Student: The target is Protein HMF1, from the Saccharomycetales yeasts. Where does this antibody Fv sit on it?

Target sequence: MKQVTWEQVGQKFNPILSPAYISNGLVLSSGSVGVRSDGVVAETAAEQTTLAIENMKTVLEKSGSNLNKVVKVLLFITDEKDSKVVNEVYHKYFPHSPARSCVIVKFPSTSLKVELECVAEVV

Starting design: VH: QVQLVQSGAEVKKPGASVKVSCKAFGYTFTKGSIHWVRQAPGQGLEWVGWINLEVGMENYAQKFQGRVTMTRDTSISTAYMELSRLRSDDTAVYYCARYASGGKASVIWGQGTMVTVSS VL: DIQMTQSPSSVSASVGDRVTIACRASESVRKYLNWYQQRPGKAPQLLIYAATSLRSGVPSRFSGSGSGTDFTLTINSLQPEDFATYYCQQTFSVPNTFGGGTKLEIK

Computed backbone of the complex, before any changes:
Amino acid sequence: MKQVTWEQVGQKFNPILSPAYISNGLVLSSGSVGVRSDGVVAETAAEQTTLAIENMKTVLEKSGSNLNKVVKVLLFITDEKDSKVVNEVYHKYFPHSPARSCVIVKFPSTSLKVELECVAEVV
Amino acid sequence: QVQLVQSGAEVKKPGASVKVSCKAFGYTFTKGSIHWVRQAPGQGLEWVGWINLEVGMENYAQKFQGRVTMTRDTSISTAYMELSRLRSDDTAVYYCARYASGGKASVIWGQGTMVTVSS
Amino acid sequence: DIQMTQSPSSVSASVGDRVTIACRASESVRKYLNWYQQRPGKAPQLLIYAATSLRSGVPSRFSGSGSGTDFTLTINSLQPEDFATYYCQQTFSVPNTFGGGTKLEIK
Repeated sequence: MKQVTWEQVGQKFNPILSPAYISNGLVLSSGSVGVRSDGVVAETAAEQTTLAIENMKTVLEKSGSNLNKVVKVLLFITDEKDSKVVNEVYHKYFPHSPARSCVIVKFPSTSLKVELECVAEVV
Repeated sequence: QVQLVQSGAEVKKPGASVKVSCKAFGYTFTKGSIHWVRQAPGQGLEWVGWINLEVGMENYAQKFQGRVTMTRDTSISTAYMELSRLRSDDTAVYYCARYASGGKASVIWGQGTMVTVSS
Repeated sequence: DIQMTQSPSSVSASVGDRVTIACRASESVRKYLNWYQQRPGKAPQLLIYAATSLRSGVPSRFSGSGSGTDFTLTINSLQPEDFATYYCQQTFSVPNTFGGGTKLEIK
């Protein structure tokens, strides 16, 4: 198994977790959220979904994969009323409909509305 | 309407510390991030780091790691940057800037604080 | 770290001219690029965010283009108040690096 590092994905080192691990031909990613590298959280669920998936895309590309190789997604949202707008954005990025669970959660940060993690095949 | 006002100019000796404040007016100080950017006389802009206002997460440029601390006090809408073990090449104007999102991404700058480090 | 290279470092032009300023990133920053104007003795001000989006209140003679590694700021029909130094900044990754600046001077 091989660790993907925070330096490889252009993010601050975090000693508790990694952005991804590569094992047995799979990339197993940590959750991505709608936060920009300039420290700003996007305001709406739609904007956060777009940014979270773009952040995930960066992790996958630095891990030898890409979004079209995603086979499994865990989607976390905070409000069921956001489900439609989140899915509208999501479908644009995942037209191949990977396996998915979506659950309602609370995050430690009250401004976060969306988080995704995935499993993807190495290219 | 959004305005950032920084503390006044400072003169310091090498080895000292400086703490610059950045007080916000005209918006909710719990959203976005405050960046600190410096500019030595006659030079370009150099990114020092940012602090996220909601949770206090911070990122610093590597050359400042261990010497810079960024904090905020949301009760008085104020961010701070403290730079320790000052040396002459830390002489610069230090700017704070608020980065925000929404339909209009915006960056609002403070007026700058001159920090002079000399013996 | 992603290096941002601006060119030219300075340019002389006349009122009414069209000027272009280039910014190149050492690796893709997608569209996470801002342009700033800094007049002498003043703080920088945001002109363009997301590579191409004009900040509210910025005159339409300013425009930005590009994505990935190559970006351009264009000023059509220069005005006297446009003589300043211009900086690009990437916000794709930490550190959020600036370009070295381009000084625009009156001919």

Tutor: Its heavy and light chains meet around the target loop from Arg36 to Gly39, with outlying contacts near target Lys12, Glu54 and Ser111. Numbering runs sequentially along each chain, not by an antibody scheme. All structures and binding outcomes here are computed, not measured.

Student: Can I order aspartate in place of heavy Lys31 and alanine in place of light Val94 without losing binding?

Tutor: Yes, predicted binding holds steady. Heavy Lys31 only grazes target Ser111, and aspartate finds no lasting partner. Light position 94 loses its backbone hydrogen bond to target Gly10, while the backbones of light Thr91 and Ser93 gain bonds to target Ser37, perhaps compensating. The starting design stays.

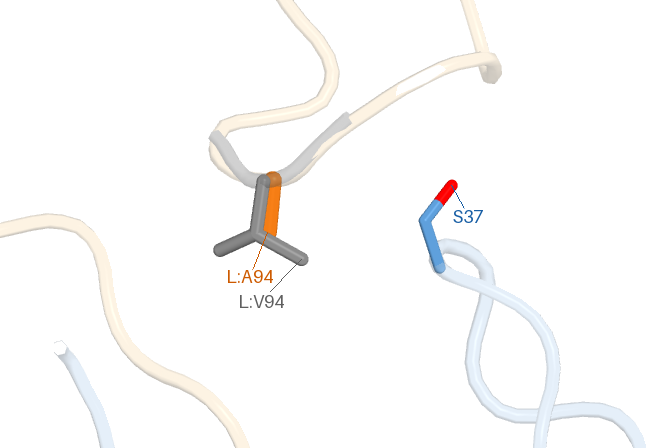
Alanine in place of light Val94 near target Ser37, with the old binder laid onto the new pose; old side chains are gray, new ones orange and target residues blue. The close-ups each come from a single predicted structure, whose polar contacts are dashed; a bond that most other predictions lack is treated as absent in the text.

Student: Is histidine in place of heavy Glu54, with leucine in place of light Asn96, a gain or a loss?

Tutor: A predicted gain, and both edits carry forward. Histidine gives up glutamate's hydrogen bonds to target Ser109 and Ser111 but still rests against Ser111. Leucine fits against target Ser37 and Asp38, which asparagine only brushes. That closer packing may outweigh the lost bonds, though neither edit is tested alone.

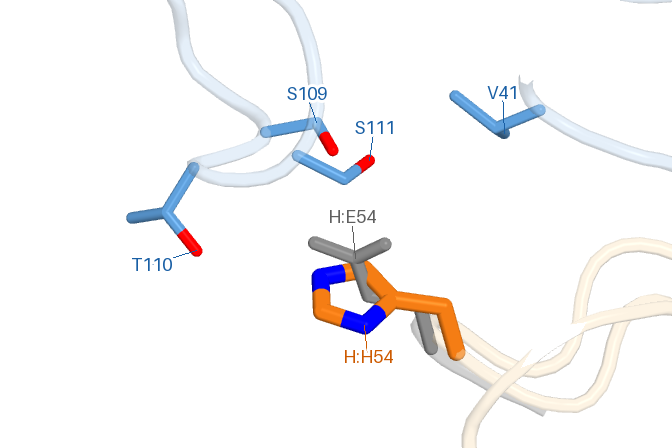
Histidine in place of heavy Glu54, beside target Ser109, Thr110 and Ser111.

Student: Does methionine in place of heavy His54, with glutamine in place of heavy Ser101, bind better or worse than the best design so far?

Tutor: Neither; it is predicted to be about the same, and is not kept. Methionine loses the contact with target Ser111, and glutamine, like serine, only skims the target around Val40 and Glu43. The histidine's contact seems to contribute little.

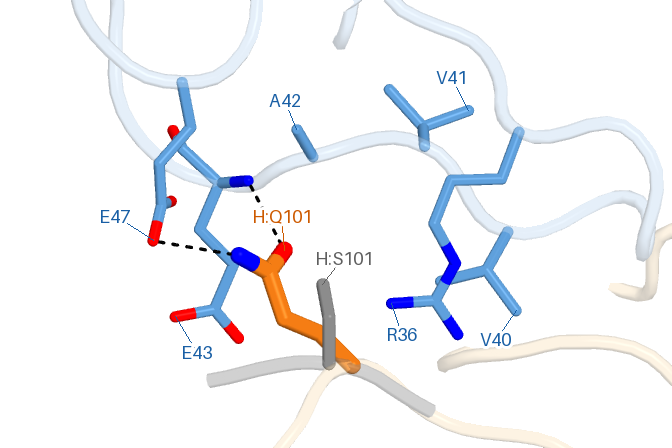
Glutamine in place of heavy Ser101, near target Arg36, Val40 and Glu43.

Student: Can I safely put histidine in place of both heavy Ser33 and heavy Ser101?

Tutor: No, predicted binding drops sharply, and the variant has no reliable placement on the target. Heavy Ser101 makes only glancing contacts, but Ser33 hydrogen-bonds to the backbone of target Asp38 and lies against Gly39. A ring may not fit so close to that loop.

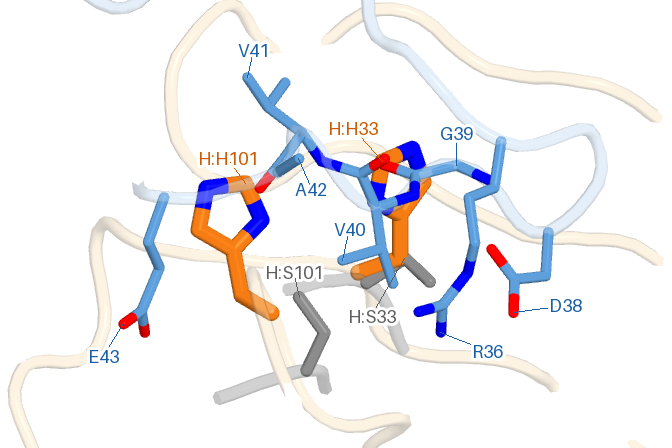
Histidines in place of heavy Ser33 and Ser101, laid onto the earlier pose near target Asp38, Gly39 and Val40.

Student: Would you call glycine in place of heavy Ala100, with phenylalanine in place of heavy Ala105, a gain or a loss?

Tutor: A gain, by prediction, making this the best design so far. Heavy Ala105 has no stable contact, whereas phenylalanine reaches target Arg36, and aromatic rings pair well with arginine's flat, charged end. Glycine, like the alanine before it, hardly meets the target. The ring is the likelier cause, but the edits come, and are kept, together.

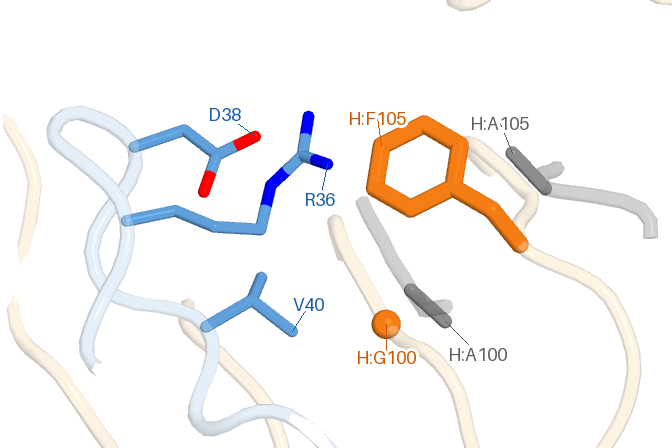
Phenylalanine in place of heavy Ala105 and glycine in place of heavy Ala100, near target Arg36, Asp38 and Val40.

Student: Is binding better or worse with proline in place of heavy His35 and valine in place of heavy Gly100?

Tutor: Far worse, as modelled. Heavy His35 presses against target Asp38 and hydrogen-bonds to its backbone, while neither new residue holds any contact. Proline cannot donate that bond and may also distort its own strand.

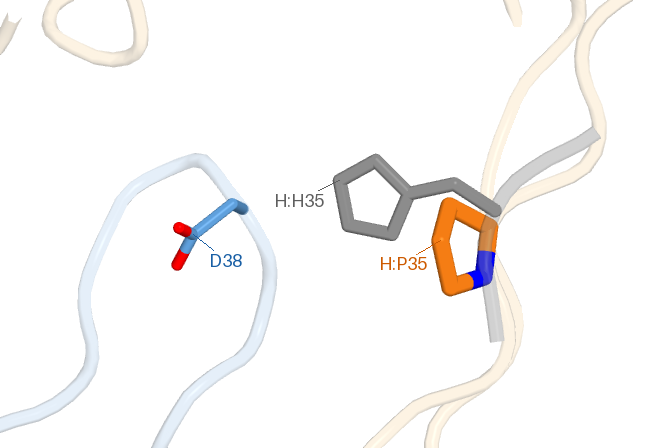
Proline in place of heavy His35, near target Asp38.

Student: Can I order leucine in place of heavy Gly100 and tyrosine in place of light Arg30 without worry?

Tutor: No, expect a large drop. Light Arg30 forms salt bridges with target Glu54 and Glu61 and a hydrogen bond with Thr58; tyrosine keeps none. Leucine only brushes target Val40, as glycine does, but its bulk could strain the heavy loop. Either edit could be responsible.

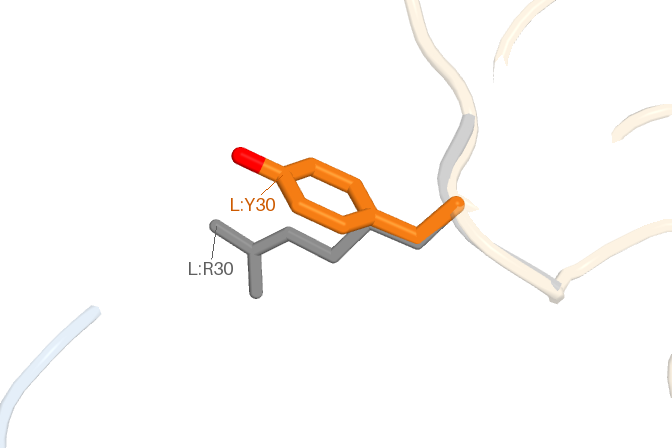
Tyrosine in place of light Arg30, with the old binder laid onto the new pose and no target residue close enough to draw.

Student: Is tyrosine in place of heavy His35, with threonine in place of light Ser93, a gain or a loss?

Tutor: A large predicted loss, with no trustworthy pose. Light Ser93 only skirts target Gly10 and Ser37, whereas heavy His35 holds target Asp38 directly. The longer tyrosine plausibly cannot reproduce histidine's fit and backbone bond.

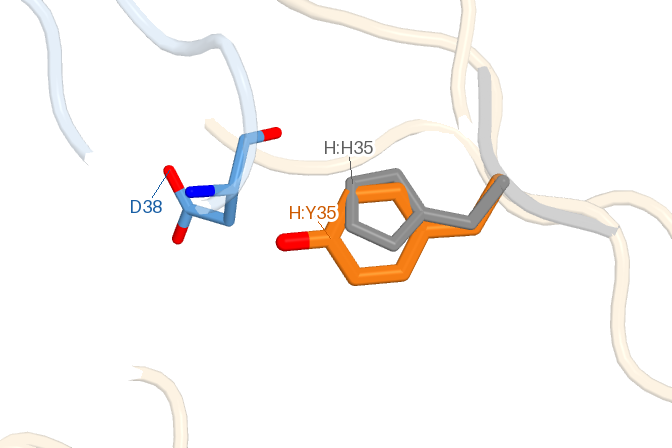
Tyrosine in place of heavy His35, laid onto the earlier pose beside target Asp38.

Student: I'm considering histidine in place of light Ser93 and tyrosine in place of light Leu96. Better or worse?

Tutor: Much worse in the prediction, which leaves the binder's position uncertain. Light Leu96 already sits against target Ser37 and Asp38, so a large ring may crowd that loop, although the added bulk at light 93 could matter too.

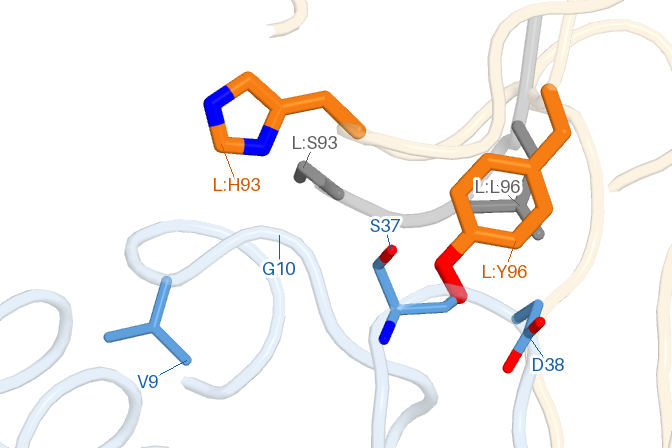
Tyrosine in place of light Leu96 and histidine in place of light Ser93, near target Gly10, Ser37 and Asp38.

Student: Can I use arginine in place of heavy Ser33 and histidine in place of light Leu96 and keep binding?

Tutor: No, binding is expected to fall steeply, and no dependable pose emerges. The replaced residues flank target Ser37 to Gly39, and larger side chains probably leave that loop too little room. The variant that introduced heavy Phe105 remains the best design so far.

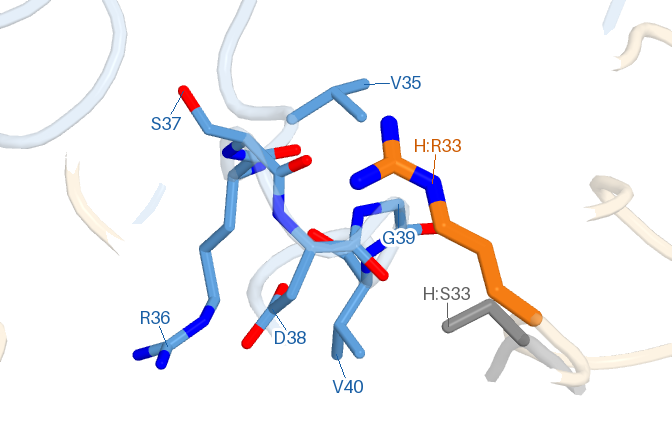
Arginine in place of heavy Ser33, laid onto the earlier pose along target Val35 to Val40.

Student: Take glutamate in place of heavy His54, leucine in place of both heavy Val55 and heavy Ser101, and asparagine in place of light Leu96. Gain or loss?

Tutor: A predicted gain, and all four carry forward, two of them restoring starting residues. Heavy Glu54 hydrogen-bonds to target Ser109, Thr110 and Ser111, whose hydroxyls and backbone amides suit a carboxylate; histidine hardly reaches them. The leucines turn marginal contacts into packing, heavy Leu55 against target Leu112 and heavy Leu101 against target Val40 and Glu43. Light Asn96 trades packing for a bond to the backbone of target Ser37. Heavy Lys31 also gains bonds to target Thr110 and Ser111. No single edit can take the credit.

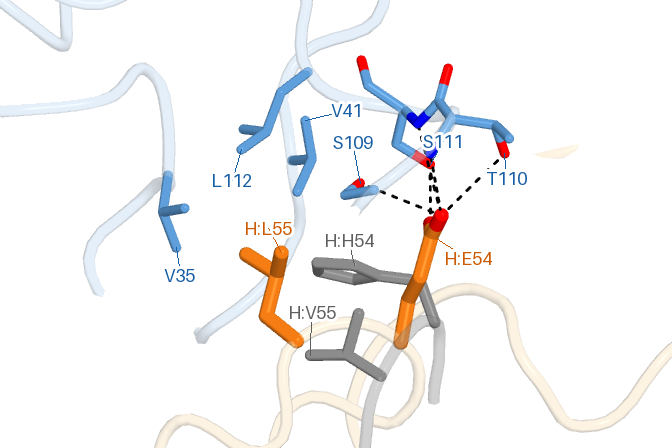
Glutamate in place of heavy His54 and leucine in place of heavy Val55, beside target Ser109 to Leu112.

Student: Does asparagine in place of heavy Tyr99, with histidine in place of light Asn96, bind better or worse?

Tutor: Worse; computed binding drops a long way. Both new residues make hydrogen bonds, asparagine to target Asp38 and histidine to target Ser37. However, heavy Tyr99 and light Thr91 no longer enclose Asp38, and light Phe92 loses its backbone bond to Ser37. New bonds apparently cannot replace the earlier fit.

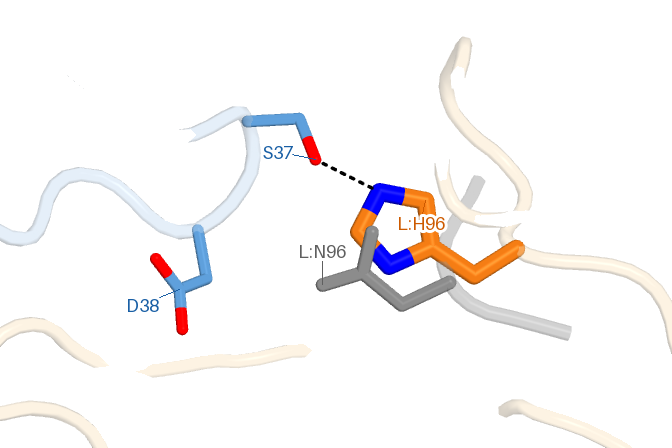
Histidine in place of light Asn96, beside target Ser37 and Asp38.

Student: Can I order valine in place of heavy Gly103 and leucine in place of heavy Phe105 without losing binding?

Tutor: No, predicted binding drops, though less severely. Leucine loses the ring's contact with target Arg36 and merely grazes Asp38, while valine loses glycine's faint touch on target Glu43. This fits a preference for a ring at heavy 105, but valine could also constrain the loop.

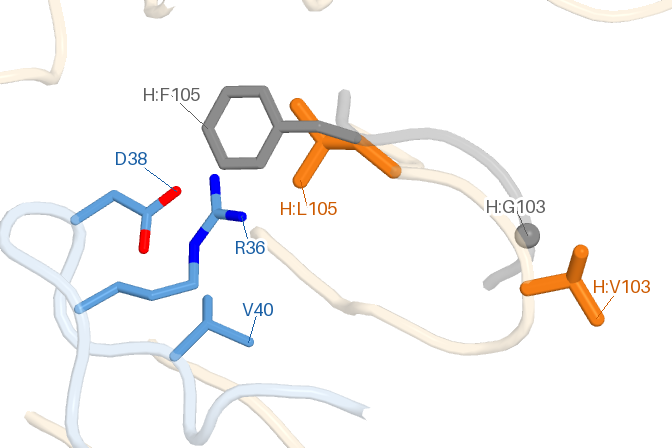
Leucine in place of heavy Phe105 and valine in place of heavy Gly103, near target Arg36, Asp38 and Val40.

Student: On the heavy chain, is it a gain or a loss to put tyrosine in place of Gly32, glycine in place of Ser33, serine in place of Glu58 and tyrosine in place of Phe105?

Tutor: A large loss, as computed. Heavy Tyr105 stays against target Arg36 and adds a bond to Asp38. But heavy Gly33 lets go of target Asp38 and Gly39, heavy Ser58 lacks the salt bridge to target Lys12, and heavy Tyr32 finds no partner. Several bonds to target Thr110 and Ser111 also disappear, so the damage may be shared.

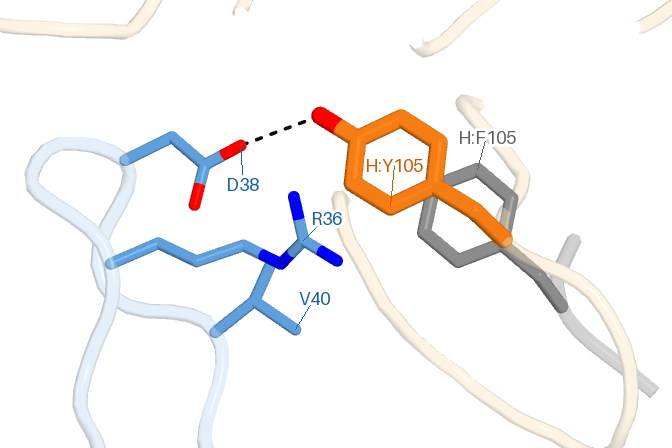
Tyrosine in place of heavy Phe105, near target Arg36, Asp38 and Val40.

Student: Again on the heavy chain, consider alanine in place of Ser33, aspartate in place of Asn52, valine in place of Leu55 and glutamate in place of Met57. Better or worse?

Tutor: Neither; predicted binding is about level, so the best design so far stands. Alanine loses the bond to target Asp38 but still nestles against Gly39, suggesting that small size matters more than the hydroxyl. Aspartate loses the bond to target Gly39, and valine the contact with Leu112. Glutamate lies against target Lys12, where methionine meets Val35. A salt bridge gained between light Glu27 and target Lys62 may help offset the losses.

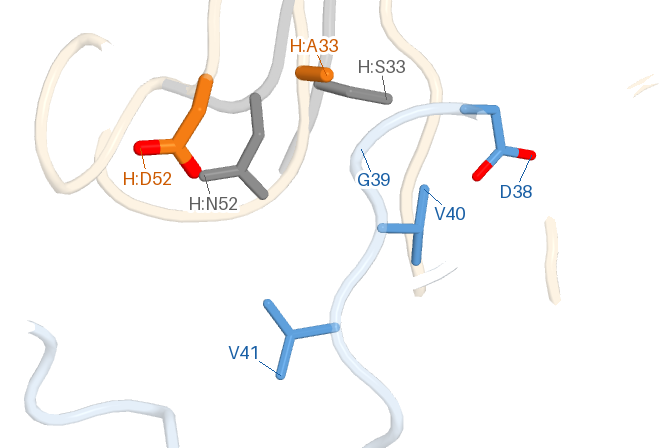
Alanine in place of heavy Ser33 and aspartate in place of heavy Asn52, near target Asp38 to Val41.

Student: Can I safely order a heavy chain with tyrosine in place of Gly32, histidine in place of Ser33, asparagine in place of Glu58 and methionine in place of Gly100?

Tutor: No, expect far weaker binding, with no reliable pose to inspect. Three small residues beside target Asp38 to Val40 become bulky, and the charge that pairs with target Lys12 is removed. Crowding is a plausible cause.

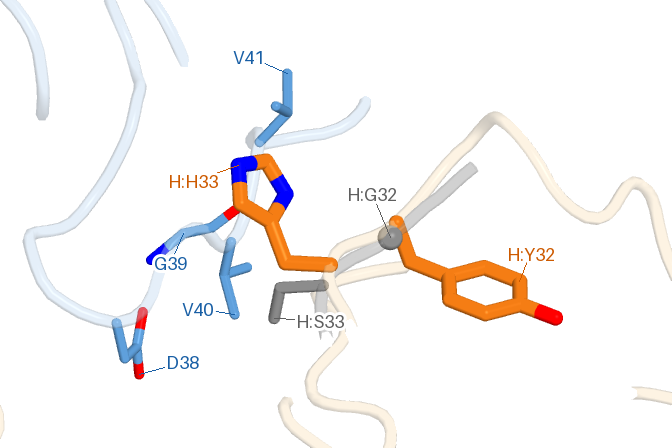
Histidine in place of heavy Ser33 and tyrosine in place of heavy Gly32, laid onto the earlier pose near target Asp38 to Val41.

Student: Is glutamine in place of light Arg30, with leucine in place of light Val94, a gain or a loss?

Tutor: Seemingly a wash in the predictions, and neither edit is kept. Glutamine loses the salt bridge to target Glu54, and leucine, like valine, makes only fleeting contact. That bridge therefore looks dispensable, hinting that the earlier loss with light Tyr30 and heavy Leu100 involves more than a missing charge.

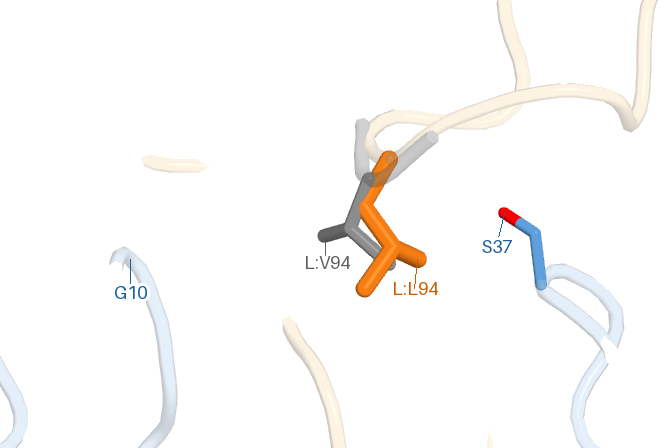
Leucine in place of light Val94, near target Gly10 and Ser37.

Student: Which design is best overall?

Tutor: The one that differs from the start by heavy Leu55, Gly100, Leu101 and Phe105. It is predicted to bind far better, with a confidently modelled interface.

Final design: VH: QVQLVQSGAEVKKPGASVKVSCKAFGYTFTKGSIHWVRQAPGQGLEWVGWINLELGMENYAQKFQGRVTMTRDTSISTAYMELSRLRSDDTAVYYCARYGLGGKFSVIWGQGTMVTVSS VL: DIQMTQSPSSVSASVGDRVTIACRASESVRKYLNWYQQRPGKAPQLLIYAATSLRSGVPSRFSGSGSGTDFTLTINSLQPEDFATYYCQQTFSVPNTFGGGTKLEIK

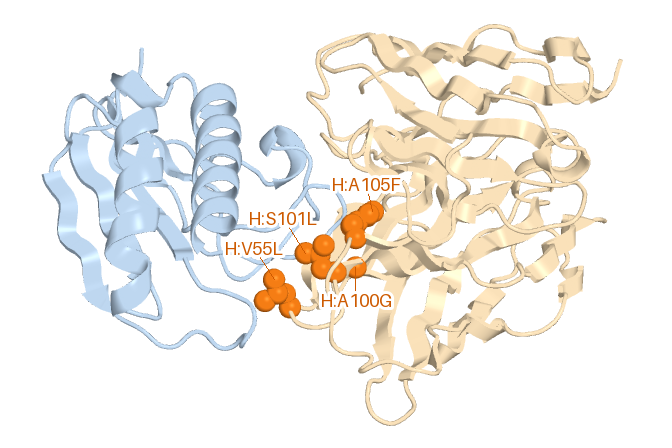
The whole final complex, with the target pale blue, the binder pale orange and side chains that differ from the start as orange spheres.

Student: What does this target want from a binder?

Tutor: The predictions favor a close fit around target Ser37 to Gly39, with hydrogen bonds to its backbone. That means a small serine or alanine at heavy 33, histidine at heavy 35, the rings of heavy Trp50 and Tyr99, and asparagine or leucine at light 96.

Around that core, they favor phenylalanine at heavy 105 against target Arg36, leucines at heavy 55 and 101 against target Leu112 and Val40, and glutamates at heavy 54 and 58 for target Ser109 to Ser111 and for Lys12. Light 30 and 94 appear more tolerant.

Because the edits come in groups, these preferences are inferences. The predictions weigh most against bulk at heavy 33 or 100, rings at light 96 and replacing heavy His35.